Biochemist: What surface does this nanobody cover on its target, the putative quinol monooxygenase from Undibacterium arcticum?

The target sequence is MNKFVLLVEFQVKPDDLTQFMDLVNANAHASVADEPGCLQFDVMQTLDDPCKVVLYEVYASENAFKEHMAMPHTQSFLAAGKPLVSGQKGLPMSRKAAPPIKHG

The starting nanobody is EVQLVESGGGVVQPGGSLRLSCVASRILSRFNVMAWYRQTPGNQRDWLATIFGDGDTYYADSVKGRFTVSRDNAKNTVYLQMNSLRPEDTALYYCRDVLNDYWGQGTLVTVSS

Predicted starting complex, target first:
């Protein structure tokens, strides 16, 4: 399993949370819809701090991730989202195991 | 934590060239995504160029053919070569670790006759 995974953590300014969530959700949907190499793009909030937003992104390959970074919807999100956050941290990973997903 | 320090800014005449440097406090891995931006007063930072750890590059239309981004991983440094400079290139130039959102303090470029 040679999927490229990116975990991204944002600290969102409290007054801007609604706007940030609109932007990041639109980017997540566009990524999956318009990028054949974007296999999954989850948007999550931590339970103890809803202003901490975490993205779980799965790409078919590292090249697919590079293509994602070049997409207009990604660049638009990075530009519009930047003023709304006070911090960002990314953790690129290689997915080593993916047991079948159960649907509940 | 990574600290980024830009240098190489200065005053140059139209048509001139400058090379900016961005030195990182840690070794830049092949997984770092590094980019250059510029900012004029009262405006958001404009994206100029991105370089991936393996050397792949992408450019904004406004600078294609004039600016070149490169990296020297042995020196933990990213460069921006700026040629054919114009007065509208006057700005504060920043480098960024895109995935971790680390920024330098910027280096000022002034293009004036």
């Amino acid at each position: 399993m040679n999927k490229f995974v990116l975990l991204v953590e944002f600290q969102v300014k409290p007054d801007d949370l609604t706007q940030f969530m609109d932007l990041v959700n639109a980017n997540a949907h566009a990524s999956v819809a318009d990028e054949p190499g974007c296999l999954q793009f989850d948007v999550m909030q931590t339970l103890d701090d809803p202003c901490k937003v975490v993205l779980y992104e799965v790409y078919a390959s590292e090249n697919a991730f590079k293509e994602h970074m070049a997409m207009p919807h990604t660049q638009s999100f990075l530009a519009a989202g930047k003023p709304l956050v006070s911090g960002q941290k990314g953790l690129p990973m290689s997915r080593k195991a993916a047991p079948p997903i159960k649907h509940g | 934590e990574v600290q980024l320090v830009e240098s190489g800014g200065g005053v140059v005449q139209p048509g001139g060239s400058l090379r900016l440097s961005c030195v990182a406090s840690r070794i830049l891995s092949r997984f770092n995504v590094m980019a250059w931006y510029r900012q004029t007063p009262g405006n958001q930072r404009d994206w100029l160029a991105t370089i991936f750890g393996d050397g792949d590059t992408y450019y904004a239309d406004s600078v294609k053919g004039r600016f070149t981004v490169s990296r020297d991983n042995a020196k933990n440094t990213v460069y921006l070569q700026m040629n054919s400079l114009r007065p509208e290139d006057t700005a504060l130039y920043y480098c960024r670790d895109v995935l971790n959102d680390y920024w330098g303090q910027g280096t000022l470029v002034t293009v004036s006759s």

Structural biologist: It covers a helical stretch and the neighbouring strands, where hydrophobic side chains lie among charged and polar ones. All the structures and effects I describe come from a structural model, so they are plausible predictions, unverified by measurement. Numbering is sequential along each chain, with no antibody scheme.

Biochemist: How would you describe the impact on binding of phenylalanine in place of Tyr58, in the binder's CDR2?

Structural biologist: Negligible, by prediction. Tyrosine rests against the target's Ala70, while phenylalanine touches both Ala70 and Lys66. Contacts appear elsewhere too, without a net benefit. The hydroxyl seems dispensable, and the parent sequence, meaning the best design so far, stays as it is.

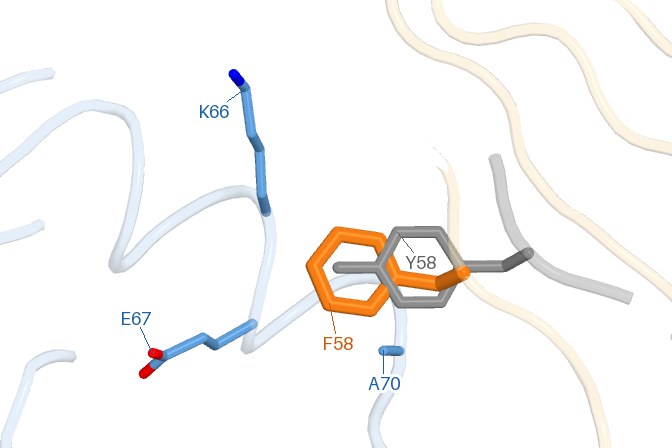
Phenylalanine (orange) in place of the binder's Tyr58 (gray), with target residues Lys66, Glu67 and Ala70 in blue. Only one of the repeated predictions is pictured each time, with dashes for its possible hydrogen bonds; the text follows the consensus of the predictions, so the two can differ.

Biochemist: Rate asparagine in place of Asp101, in CDR3: helps, hurts, or neutral?

Structural biologist: Helps, in the model. Aspartate forms a salt bridge with the target's Lys82 and lies against Gln88; asparagine keeps only the Gln88 contact. Elsewhere, binder Tyr58 now meets target Lys66, and binder Val98 meets target Met69, though binder Arg45 comes near the like-charged Lys82. Perhaps the bridge does not repay the cost of stripping water from a carboxylate. Asn101 enters the parent sequence.

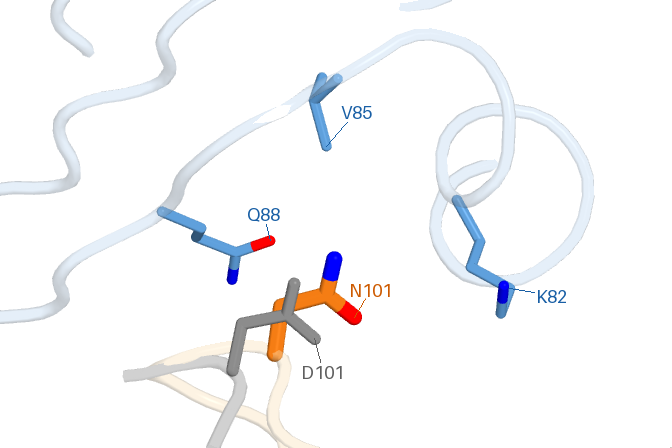
Asparagine in place of Asp101, with target residues Lys82, Val85 and Gln88.

Biochemist: How would arginine in place of Asn100, next door, change the interaction?

Structural biologist: It is predicted to weaken it greatly. Asparagine hydrogen-bonds to the backbone of the target's Gly90. With arginine, the binder cannot be placed reliably, so I have no new contacts to interpret. Asn100 stays.

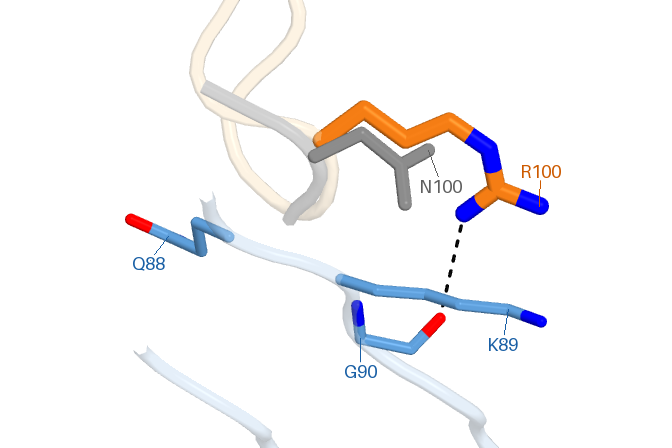
Arginine in place of Asn100, with target residues Gln88, Lys89 and Gly90.

Biochemist: With tyrosine in place of Phe31, in CDR1, is the binder stronger or weaker than the parent sequence?

Structural biologist: Stronger, as computed. In the parent sequence, phenylalanine touches only the target's Pro92. Tyrosine also reaches Phe4, recovering a contact of the starting design, which suggests that its ring sits better on this hydrophobic patch. The replacement is carried forward.

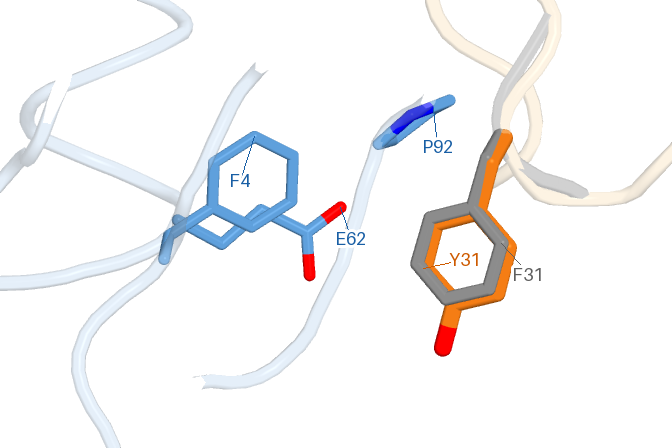
Tyrosine in place of Phe31, with target residues Phe4, Glu62 and Pro92.

Biochemist: Say whether glycine in place of the binder's Asn101 hurts or helps.

Structural biologist: Neither, the model suggests. Glycine only grazes the target's Gln88, where asparagine rests against it, and binder Val98 loses touch with target Leu78. The amide apparently contributes little, so the earlier gain may owe more to removing the charge. Asn101 remains.

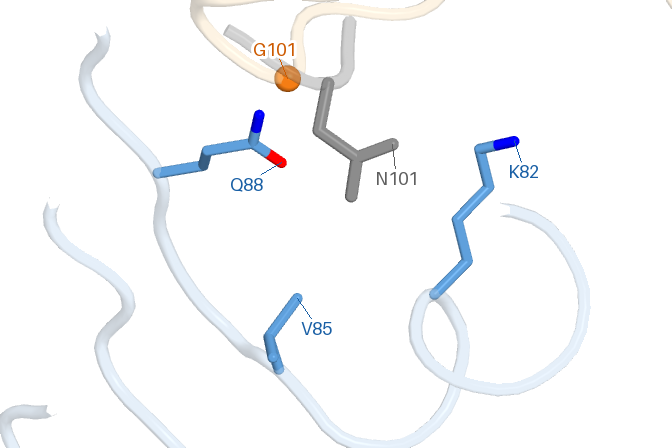
Glycine in place of Asn101, with target residues Lys82, Val85 and Gln88.

Biochemist: Would valine in place of the binder's Asn100 help or hurt the interaction?

Structural biologist: It is expected to hurt. Valine's side chain cannot hydrogen-bond to the target's Gly90, and it hardly reaches Gln88. A new contact between binder Trp47 and target Ala70 does not appear to compensate, and this step is dropped.

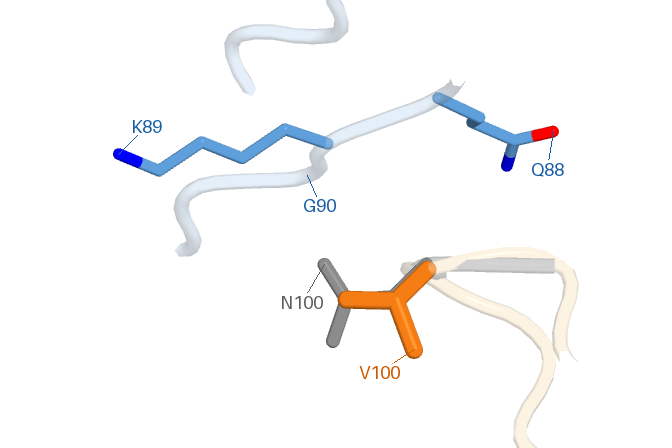
Valine in place of Asn100, with target residues Gln88, Lys89 and Gly90.

Biochemist: What is the impact of aspartate in place of the binder's Tyr58?

Structural biologist: Most likely negligible, going by the prediction. Aspartate still touches the target's Ala70 but gives up the ring's contact with Lys66. An aromatic ring seems unnecessary here. The parent sequence is unchanged.

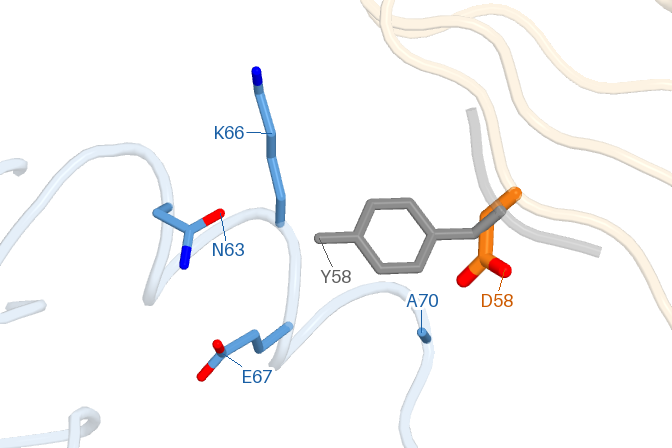
Aspartate in place of Tyr58, with target residues Asn63, Lys66, Glu67 and Ala70.

Biochemist: How do you rate lysine in place of that same Tyr58: helpful, harmful, or neutral?

Structural biologist: Helpful, as modelled. Lysine preserves the contacts with the target's Lys66 and Ala70 and adds a salt bridge to Glu67. Binder Trp47 also meets Ala70. Lysine's long chain probably stands in for the ring while bringing a positive charge to the glutamate, which the shorter aspartate may be too far away to repel. Lys58 is kept.

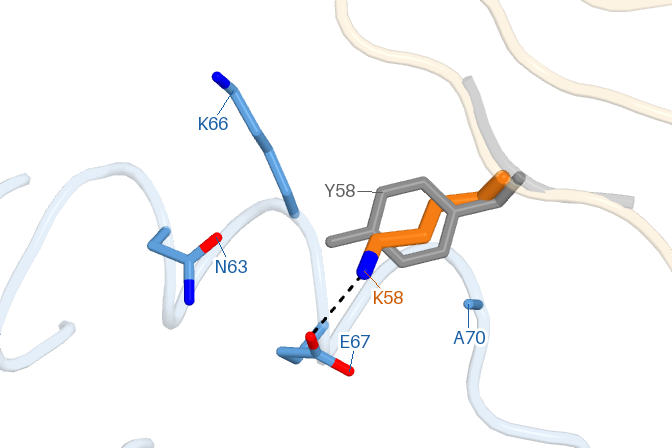
Lysine in place of Tyr58, with target residues Asn63, Lys66, Glu67 and Ala70.

Biochemist: How would tyrosine in place of the binder's Asn100 alter binding?

Structural biologist: It would weaken it, according to the model. The ring leans on the target's Lys89, but the hydrogen bond to Gly90 disappears, and binder Tyr31 parts from target Phe4. Added surface seems a poor substitute for that bond, so asparagine stays.

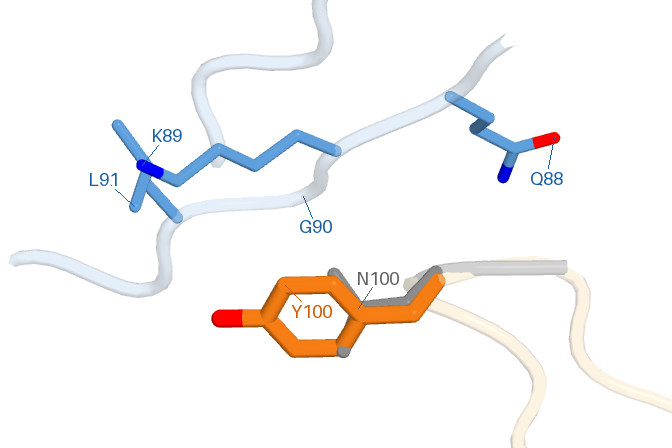
Tyrosine in place of Asn100, with target residues Gln88, Lys89, Gly90 and Leu91.

Biochemist: Does tyrosine in place of Asn101 make a stronger or weaker binder than the parent sequence?

Structural biologist: Weaker, by prediction. Where asparagine touches just the target's Gln88, tyrosine lies along Val85 through Gln88 and hydrogen-bonds to the Val85 backbone. Those richer contacts do not explain the decline, although binder Tyr31 again loses target Phe4. The replacement is left behind.

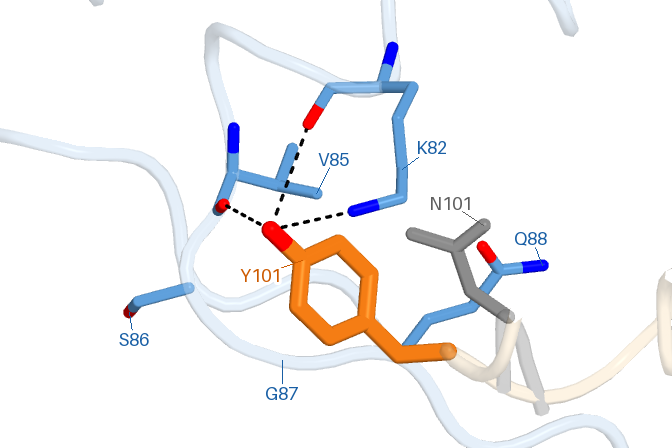
Tyrosine in place of Asn101, with target residues Lys82 and Val85 through Gln88.

Biochemist: Tell me whether serine in place of Asn32, in CDR1, hurts or helps.

Structural biologist: It is computed to help. Neither residue makes lasting contact with the target, but the neighbouring Tyr31 gains a contact with target Glu62. The effect may be indirect, with the smaller side chain letting the loop settle differently. Ser32 joins the parent sequence.

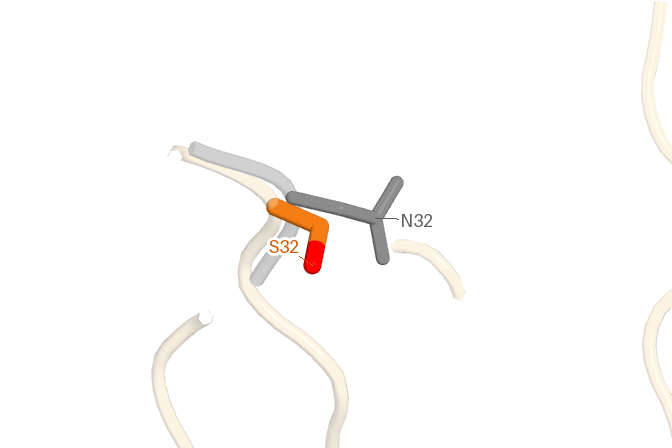
Serine in place of Asn32, with no target residue near enough to be drawn.

Biochemist: In this updated binder, would arginine in place of Asn100 help or hurt?

Structural biologist: Hurt, the prediction says. Arginine merely brushes the target's Gln88, and the bond to Gly90 is lost. It can donate hydrogen bonds, but is probably too long to make this one. The step is not kept.

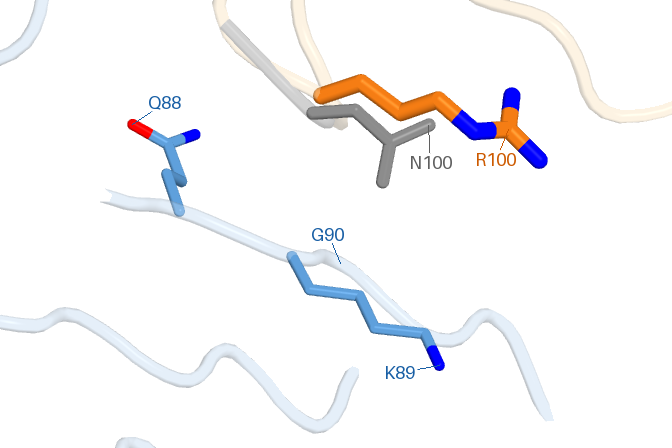
Arginine in place of Asn100, with target residues Gln88, Lys89 and Gly90.

Biochemist: How would you describe the effect of leucine in place of the binder's Tyr31?

Structural biologist: Negative, in the model. Leucine retains the target's Pro92 but loses Phe4 and Glu62, and the salt bridge from binder Arg30 to Glu62 goes too. Hydrophobicity alone seems insufficient without the ring's reach. Tyr31 stays.

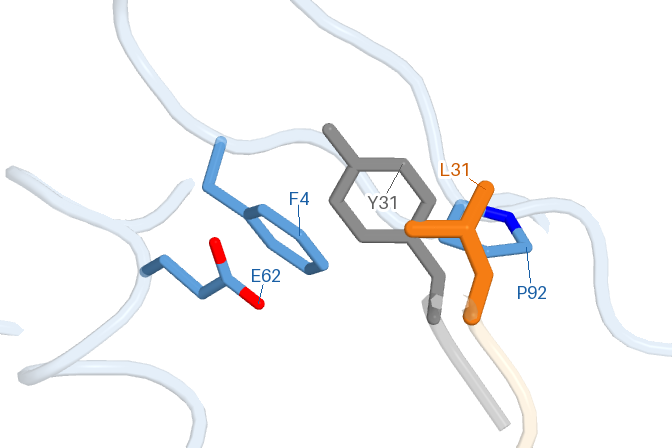
Leucine in place of Tyr31, with target residues Phe4, Glu62 and Pro92.

Biochemist: Rate proline in place of the binder's Asn100: helps, hurts, or neutral?

Structural biologist: Hurts, as predicted. Proline loses the bond to the target's Gly90 and scarcely meets Gln88. Binder Val98 also leaves target Met69 and Leu78, and binder Tyr31 leaves target Glu62, so the rigid ring may distort CDR3 and shift the fit. Asn100 is retained.

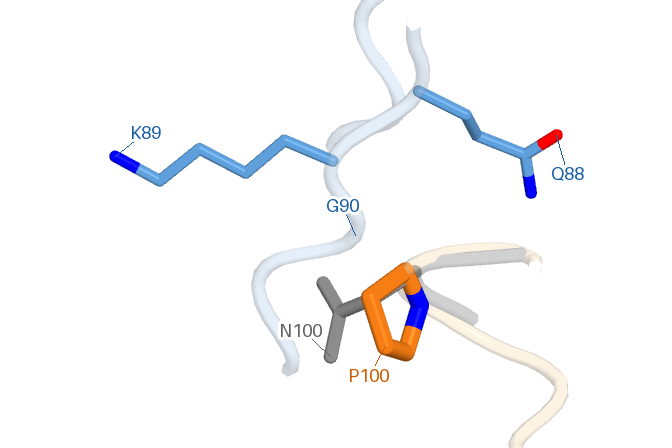
Proline in place of Asn100, with target residues Gln88, Lys89 and Gly90.

Biochemist: How would glutamine in place of the binder's Asn101 change the interaction?

Structural biologist: It is expected to weaken it. Glutamine keeps the contact with the target's Gln88 and even adds a hydrogen bond to it, but binder Leu99 loses target Pro92. With glycine tolerated and tyrosine disfavored, I infer that larger side chains here disturb the fit elsewhere. The parent sequence stands.

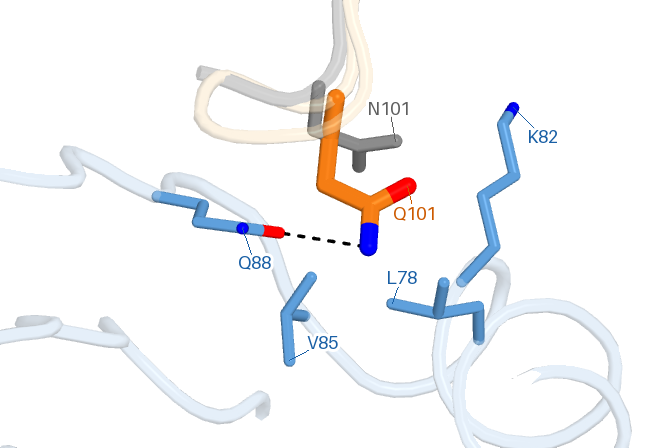
Glutamine in place of Asn101, with target residues Leu78, Lys82, Val85 and Gln88.

Biochemist: Is the variant with aspartate in place of Asn100 a stronger or weaker binder?

Structural biologist: Neither; it is modelled about on par with the parent sequence. Aspartate has nearly the shape of asparagine and also hydrogen-bonds to the target's Gly90 backbone. That suggests length and bonding matter more here than charge. Asparagine stays.

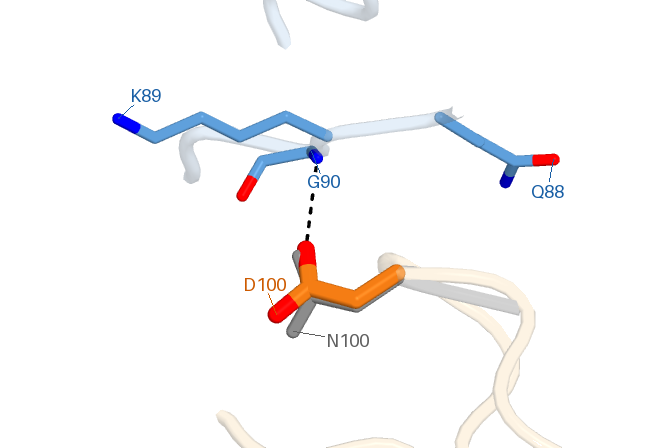
Aspartate in place of Asn100, with target residues Gln88, Lys89 and Gly90.

Biochemist: Say whether phenylalanine in place of Val98, in CDR3, hurts or helps binding.

Structural biologist: It hurts severely, by prediction. Like valine, it touches the target's Met69 and Leu78, and its backbone bonds to Gln88. However, binder Leu99 loses its backbone hydrogen bond to Gln88, and binder Asn100 loses its bond to target Gly90. The bulky ring probably displaces its neighbours along the target strand. Val98 remains.

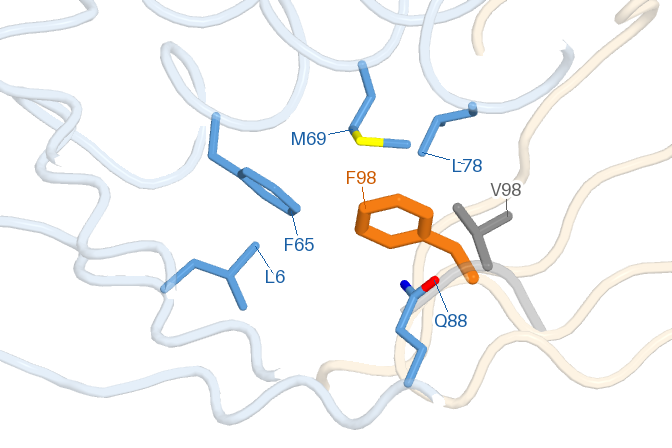
Phenylalanine in place of Val98, with target residues Leu6, Phe65, Met69, Leu78 and Gln88.

Biochemist: Would aspartate in place of the binder's Tyr31 help or hurt?

Structural biologist: Hurt, as computed. Aspartate touches the target's Pro92 but neither Phe4 nor Glu62, and binder Arg30 loses its salt bridge to Glu62. Charge repulsion may contribute, but leucine shows the same losses, so the missing ring is the likelier cause. Tyr31 is retained.

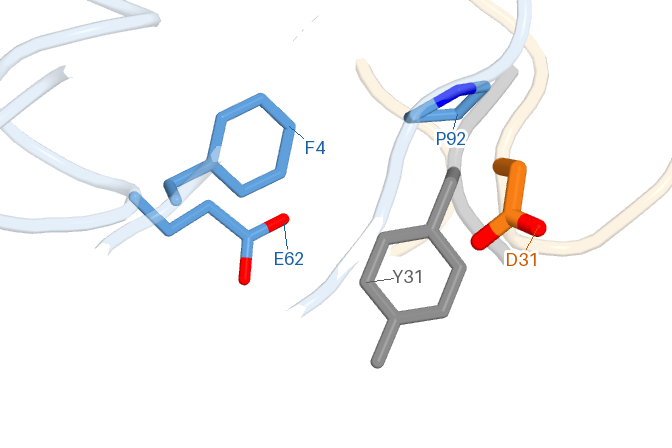
Aspartate in place of Tyr31, with target residues Phe4, Glu62 and Pro92.

Biochemist: Which design comes out best overall?

Structural biologist: The one with tyrosine in place of Phe31, serine in place of Asn32, lysine in place of Tyr58 and asparagine in place of Asp101. It is predicted to be far better than the start, and its interface is modelled with confidence.

Its sequence is EVQLVESGGGVVQPGGSLRLSCVASRILSRYSVMAWYRQTPGNQRDWLATIFGDGDTKYADSVKGRFTVSRDNAKNTVYLQMNSLRPEDTALYYCRDVLNNYWGQGTLVTVSS

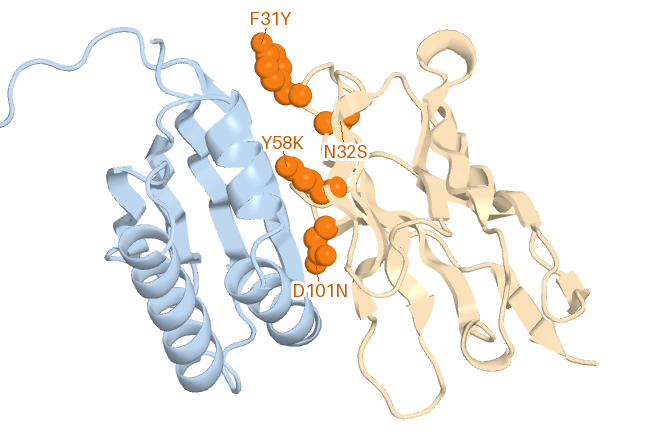
The whole final complex, with the target pale blue, the binder pale orange and the side chains that differ from the start as orange spheres.

Biochemist: What does this target want from a binder, then?

Structural biologist: The predictions favor a CDR3 that hydrogen-bonds along the target strand at Gln88 and Gly90. That means a compact valine at binder position 98 against target Met69 and Leu78, a short hydrogen-bonding asparagine or aspartate at 100, and a small, uncharged residue at 101. Binder Leu99, never varied, adds backbone bonds and touches target Leu6 and Pro92.

In CDR1, they favor tyrosine at 31, spanning the target's Phe4, Glu62 and Pro92, with serine beside it at 32. In CDR2, they favor lysine at 58, paired with target Glu67. Salt bridges from binder Arg30 to target Glu62, and from binder Asp54 and Asp56 to target Lys66, also feature, though no step tests them.

They disfavor an aromatic ring at binder position 98, side chains at 100 that give up the bond to the target backbone, larger residues at 101 even when these add contacts, and loss of the ring at 31.